The target here is the ferredoxin subunit of a bifunctional 3-phenylpropionate/cinnamic acid dioxygenase from Chthonomonadetes, or possibly one domain of it, and the starting design is a 65-residue minibinder.

Target sequence: MRKRYHEVARVGDVPPGTGIPIALPGDPECVLYCTEAGEHFASTALCPHQNERLDRGRLEGCEVVCRRHHLRFDLRTGDCTNAGGYWLRTLDVKVEGGSILVGVWEDD

Starting binder sequence: HLRIIPVKYKDIYKYAREILDFLKNGARNGIAYQVYDKNGRPLSYRELSRLMERVAAEMRRAAAA

Backbone model:
Amino acid sequence: MRKRYHEVARVGDVPPGTGIPIALPGDPECVLYCTEAGEHFASTALCPHQNERLDRGRLEGCEVVCRRHHLRFDLRTGDCTNAGGYWLRTLDVKVEGGSILVGVWEDD
Amino acid sequence: HLRIIPVKYKDIYKYAREILDFLKNGARNGIAYQVYDKNGRPLSYRELSRLMERVAAEMRRAAAA
Repeated sequence: MRKRYHEVARVGDVPPGTGIPIALPGDPECVLYCTEAGEHFASTALCPHQNERLDRGRLEGCEVVCRRHHLRFDLRTGDCTNAGGYWLRTLDVKVEGGSILVGVWEDD
Repeated sequence: HLRIIPVKYKDIYKYAREILDFLKNGARNGIAYQVYDKNGRPLSYRELSRLMERVAAEMRRAAAA
């Protein structure tokens, strides 16, 4: 198993404080976030509670807030910080030479 | 219901295949892994993912030997 990086956007494509939908190999519905501080994160797009789209939620610091039931997910860890029993799958993001890259774990 | 399995730093290699599957597929089987550093602090996803790159590379080298 290896982590492979895929370009999903250019620097500047994600307005700070927002998330945009992206697609990845094996994960067709993901979100790329940019915080107000300019840090990038990625997750799968559906809130694990009832599948509300997280790109339509609020971004508050490094937490995404689902618009339907206001579950909060720490994008650094995937933890649901205001309820037990939920976990948001996150993906590694790095910025290189104006490219925003997301790491996907793939079988060899 | 989601079950969170805590993994101490010393046990990372014991759970390495399960942690890698979790990184790849998420909590599909209702199981998530919370991994802790040497000081008992929870690793961020980025820290875990990058640590597991090294662990996976070591496992591939050991399998080739």

The binder meets the target mainly through two helices. Its L20, L23 and K24 on the first helix, along with M52 on the second, gather around the target's W105, while its L2, F22 and A32 rest against the target's W87. The second helix also supplies polar contacts: Y45 hydrogen-bonds to the target's backbone, R46 pairs with the target's E39 and D92, R50 with D92, and E53 with K3.

Every structure and outcome described here is computed, not measured. Each candidate is built from, and compared with, the best design so far, called the incumbent. Mutations always refer to the binder.

The first candidate, L20Q+M52I, shows far poorer predicted binding. In the incumbent, L20 lies against the target's M1 and W105, and M52 also touches W105. Glutamine brings a polar amide into this greasy cluster, and isoleucine swaps a flexible chain for a branched one. Either could spoil the fit, but the candidate has no reliable pose in which to check.

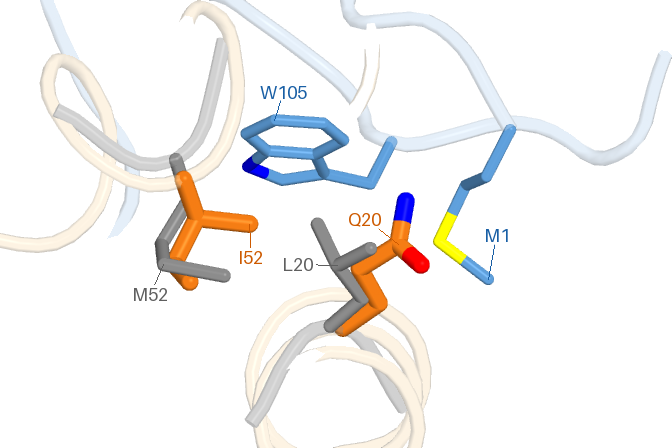
L20Q+M52I laid onto the incumbent's pose near the target's M1 and W105, with old side chains gray, new ones orange and target residues blue. Here and below, any dashes link polar atoms that lie close in one sampled model; a bond that most other predictions lack is treated as absent in the text.

With A16P, the complex is predicted to form about as readily as before. Position 16 is in the first helix and has no consistent contact with the target as either residue. Proline often disrupts helices, yet the interface changes only in details here, and the starting design remains the incumbent.

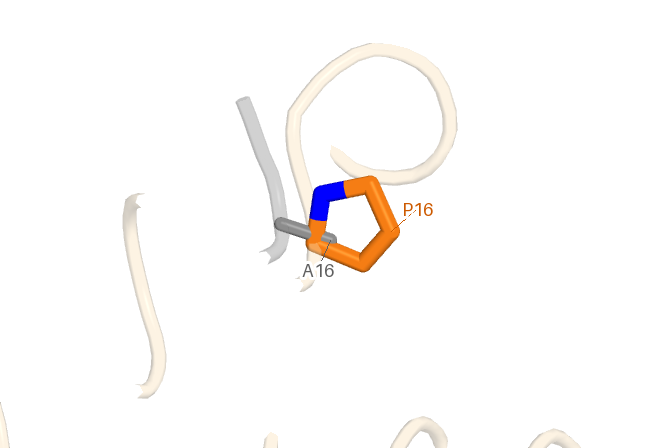
A16P, with no target residue close enough to be drawn.

Against the incumbent, P6N+Y45F wins on predicted affinity. Position 6, in the first strand, makes no lasting target contact before or after. Removing the hydroxyl at 45 costs a hydrogen bond to the backbone of the target's T90, but phenylalanine still lies against T90 and L91 and keeps the backbone-to-backbone bond with R76. The binder's R50 also gains a hydrogen bond to the backbone of the target's V93. The hydroxyl looks dispensable, though neither mutation can claim the gain alone. Both are carried forward.

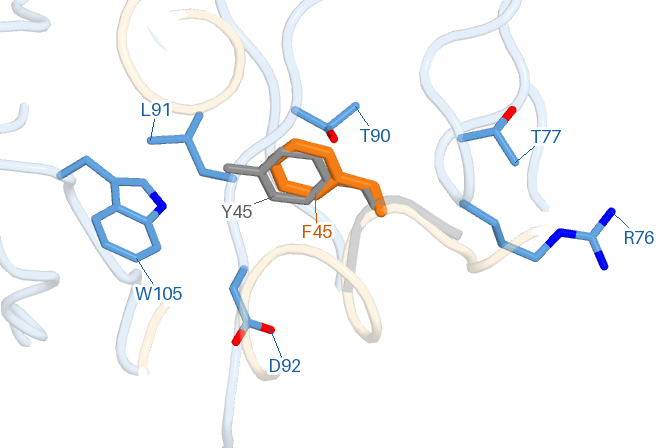
Y45F beside the target's R76, T77, T90, L91, D92 and W105.

The E53Q variant shows much weaker binding in the prediction, with no dependable pose. E53, on the second helix, forms a salt bridge with the target's K3. Glutamine is nearly the same size and shape but neutral, which suggests that the negative charge is what matters at this spot.

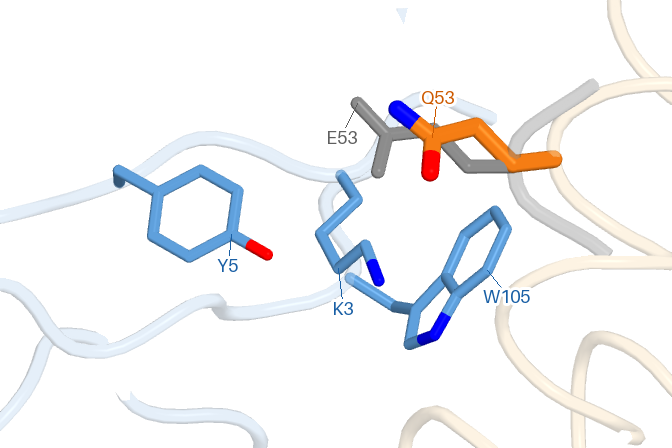
E53Q near the target's K3, Y5 and W105.

If the binder takes on R46Y, its complex is expected to form far less readily, and no convincing arrangement emerges. R46 reaches from the second helix to the target's acidic E39 and D92 and hydrogen-bonds to the backbone of H40. Tyrosine has neither the charge nor arginine's spread of hydrogen-bond donors, the likely reason it cannot stand in.

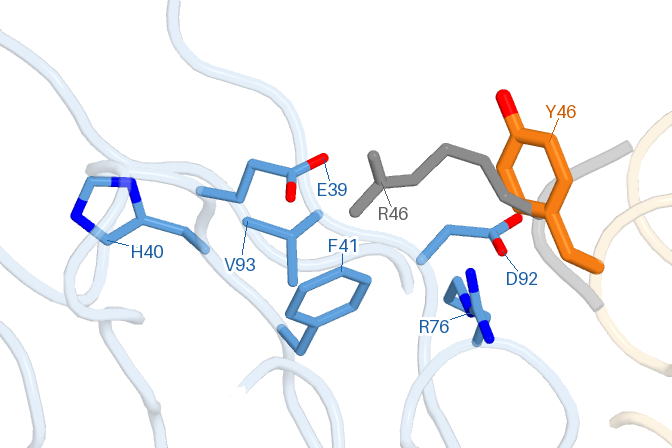
R46Y among the target's E39, H40, F41, R76, D92 and V93.

L2V+F22S+N25D loses heavily on predicted affinity and cannot be placed with confidence. The binder's L2, in a loop, touches the target's G85 and W87, and F22 also leans on W87, whereas N25 only grazes the target's R89. Shrinking both hydrophobic side chains plausibly leaves the tryptophan poorly covered, although the three mutations cannot be judged separately.

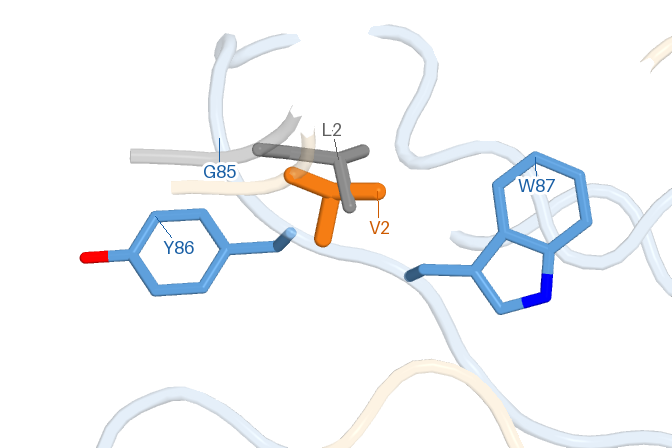
L2V laid onto the incumbent's pose, beside the target's G85, Y86 and W87.

The L23Y+N25V+R60D variant shows far poorer computed binding, again without a trustworthy pose. Tyrosine may be too bulky where L23 meets the target's W105, and valine removes a polar group near its R89. The binder's R60 sits close to the target's R2, so reversing that charge looks attractive on paper. But R60 also rests along R2 and hydrogen-bonds to the backbone of M1, which a short aspartate could hardly reproduce. Any of these may contribute.

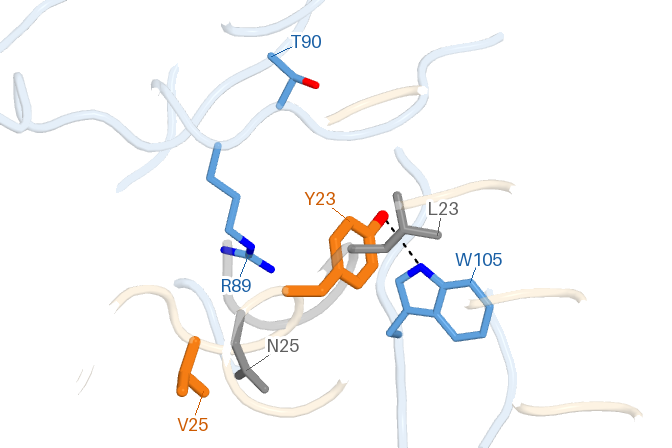
L23Y+N25V near the target's R89, T90 and W105.

With R46Y+R50Y, the modelled complex forms much less readily and has no settled geometry. Both arginines form salt bridges with the target's D92, and both donate hydrogen bonds to its backbone, at H40 and V93 respectively. Since R46Y was already very damaging alone, this says little about position 50.

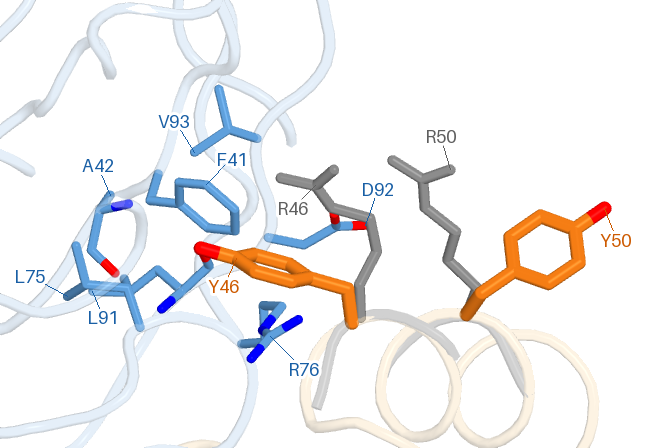
R46Y+R50Y laid onto the incumbent's pose, with the target's F41, A42, L75, R76, L91, D92 and V93.

A32V beats the incumbent on predicted affinity. Alanine and valine both touch the target's W87 from the binder's second strand, but valine offers more nonpolar surface and is well suited to strands, so a snugger fit is a reasonable inference. The binder's L2 also picks up the target's Y86, and its K24 regains a salt bridge with the target's D107. This single mutation joins the incumbent.

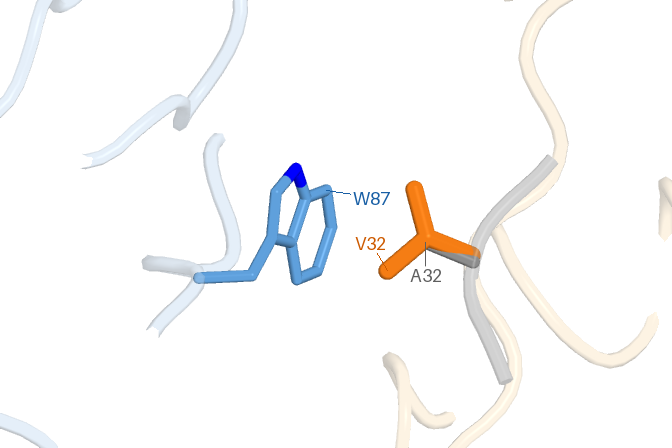
A32V next to the target's W87.

The F22G+N25V variant shows far worse predicted binding, and its position on the target is uncertain. Glycine removes the ring that F22 sets against the target's W87 and tends to loosen a helix as well. That seems a likelier cause than losing N25's glancing contact with the target's R89, but neither is tested alone.

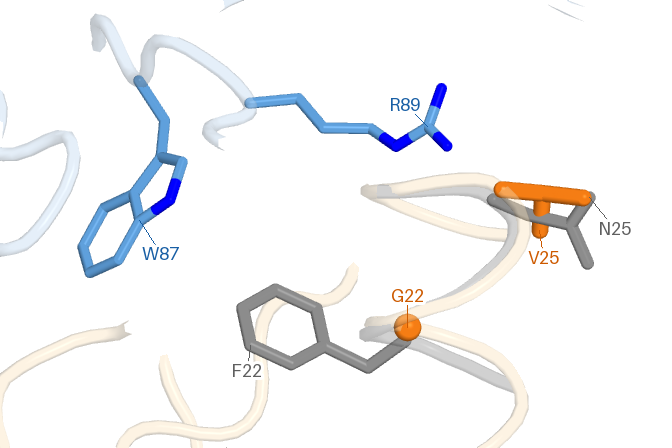
F22G+N25V beside the target's W87 and R89.

If the binder undergoes S49D, its complex is predicted to form about as readily. S49, on the second helix, hydrogen-bonds to the target's K3 and W105. Aspartate keeps the bond to W105 and makes a salt bridge with K3, but it also sits near the target's negatively charged D92. Meanwhile the binder's L2 loses its hold on the target's G85, Y86 and W87. Gains and losses may cancel, and the incumbent stays.

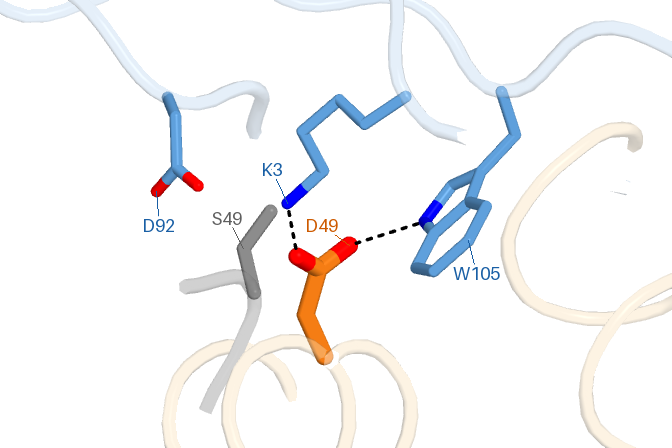
S49D among the target's K3, D92 and W105.

K24R+R50Q loses to the incumbent on predicted affinity. Arginine at 24 preserves most of what lysine did, including contact with the target's M1 and W105 and the salt bridge to D107, though it no longer touches E106. Glutamine at 50 gives up the salt bridge to the target's D92 and the hydrogen bond to V93, and the binder's S49 loses its bond to W105. The contacts point toward R50Q as the costlier change, without proving it.

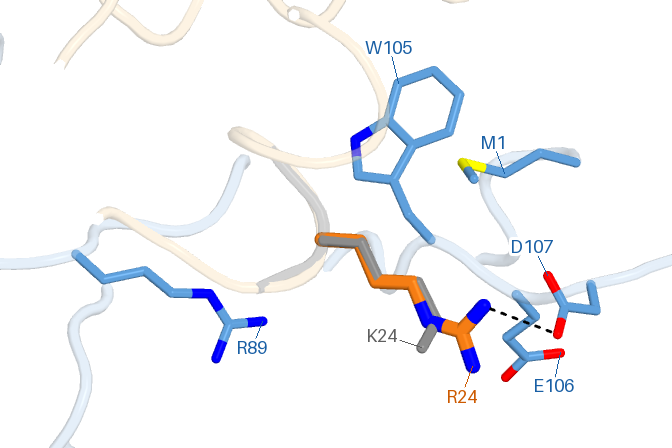
K24R near the target's M1, R89, W105, E106 and D107.

The G26A+R46Q variant shows much poorer binding in the model, which finds no reliable pose. G26 is a loop residue that just brushes the target's W87 and R89, and alanine could restrict that turn. Glutamine at 46 can still donate hydrogen bonds but cannot form the salt bridge to the target's D92, so the result fits a need for positive charge there.

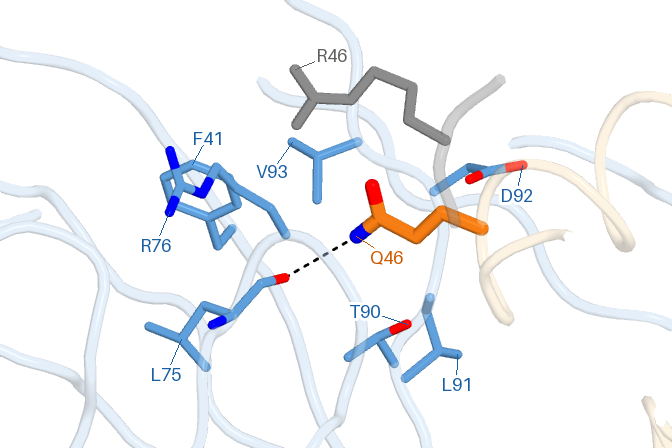
R46Q with the target's F41, L75, R76, T90, L91, D92 and V93.

With F22W, the complex is expected to form less readily. The larger ring still lies against the target's W87, while the hydrogen bond from the binder's S49 to the target's W105 disappears. The local contacts do not explain the drop. Perhaps the extra bulk nudges the binder out of position, with phenylalanine already about the size this site accepts.

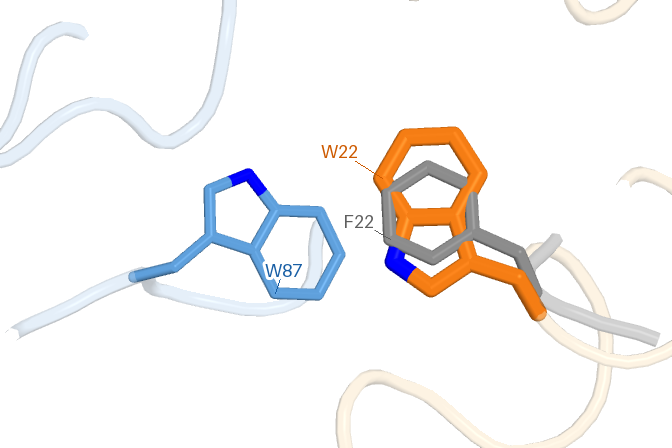
F22W against the target's W87.

L20E+A27L+R60M falls far behind on predicted affinity and has no credible pose. Glutamate puts a charge where L20 meets the target's M1 and W105, leucine adds bulk to a loop beside its W87, and methionine removes R60's means of hydrogen-bonding to the M1 backbone through its side chain. This echoes earlier losses involving positions 20 and 60, but the blame cannot be divided.

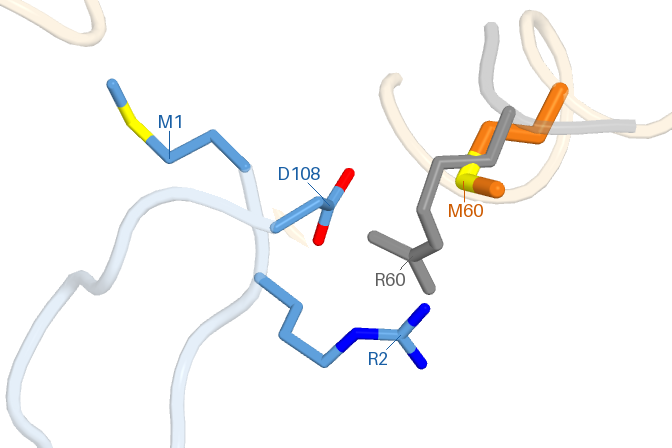
R60M laid onto the incumbent's pose, near the target's M1, R2 and D108.

The H1Q+Q34K+S49D variant shows better predicted binding. Position 1 has no regular target contact either way. On the second strand, Q34 had none, but lysine reaches the target's D79 and forms a new salt bridge. D49 again pairs with the target's K3 and hydrogen-bonds to W105, despite the nearby D92. Elsewhere, the binder's A56 comes against W105 and its L23 makes a backbone hydrogen bond with the target's R89. Because S49D alone made little difference, Q34K is a plausible source of the gain, though the mutations may cooperate. All three are kept.

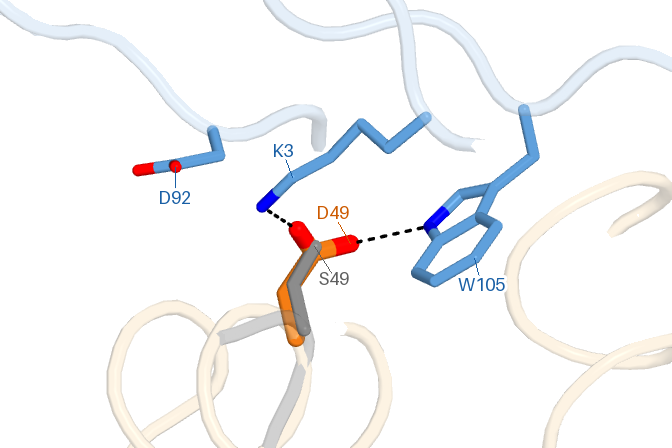
S49D beside the target's K3, D92 and W105.

If the binder acquires R46F+A56V, its complex is predicted to form far less readily. Valine at 56 still touches the target's W105, as alanine did. Phenylalanine at 46 merely rests against the target's D92, abandoning the salt bridges to E39 and D92 and the bond to H40, and the binder's R50 loses its bond to the target's V93 too. Stranding an acidic patch against a nonpolar ring probably explains much of the loss, though A56V may contribute.

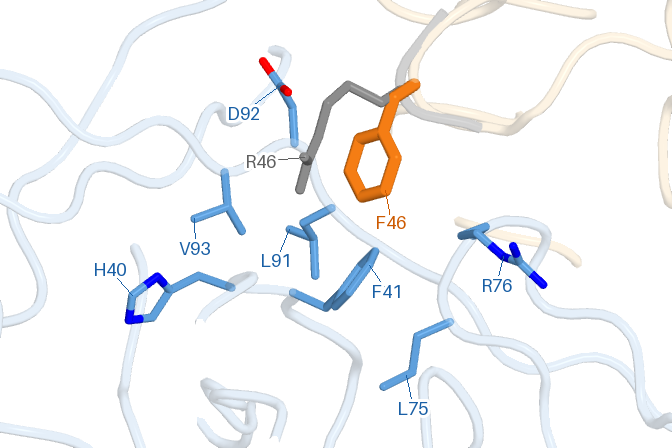
R46F among the target's H40, F41, L75, R76, L91, D92 and V93.

Against the incumbent, K24R+F45M wins on predicted affinity. R24 keeps contact with the target's M1 and W105 and the backbone bond to R89, while letting go of E106. M45 retains the backbone bond to the target's R76, but its side chain moves from T90 and L91 to R76, T77 and W87. A flexible methionine may settle into that surface better than a rigid ring, though the credit belongs to the pair. Both are kept, which also strengthens the suspicion that R50Q caused the earlier loss with K24R.

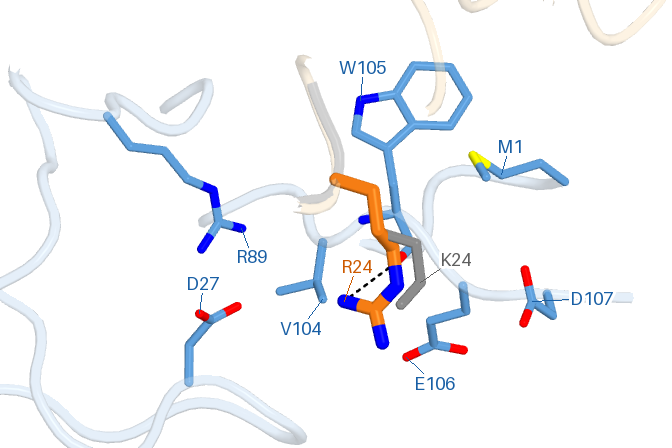
K24R with the target's M1, D27, R89, V104, W105, E106 and D107.

That candidate is the best design overall. It carries H1Q+P6N+K24R+A32V+Q34K+Y45M+S49D relative to the start, is predicted to bind far better, and has a confidently modelled interface.

Final binder sequence: QLRIINVKYKDIYKYAREILDFLRNGARNGIVYKVYDKNGRPLSMRELDRLMERVAAEMRRAAAA

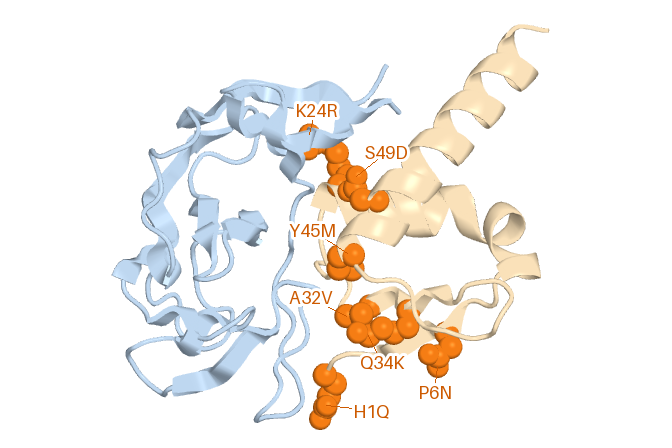
The whole final complex, with the target pale blue, the binder pale orange and side chains that differ from the start as orange spheres.

For this target, the predictions favor well-fitted nonpolar cover for two tryptophans. The target's W105 is served by the binder's L20, L23, M52 and A56 and the long side chain at 24. Its W87 is served by L2, F22, V32 and M45. Size matters: valine improves on alanine at binder position 32, but tryptophan does worse than phenylalanine at 22.

Around those patches, the predictions favor matched charges. The clearest cases are arginine at binder position 46, facing the target's E39 and D92, and glutamate at 53, facing its K3. With less direct evidence, they also support arginine at binder position 50 for the target's D92, lysine at 34 for its D79, and arginine at 60 for the backbone of its M1, while aspartate is accepted at 49. The changes to avoid are neutralizing binder positions 46 or 53, enlarging the ring at 22 and, judging from combined mutations only, shrinking 22 or making 20 polar.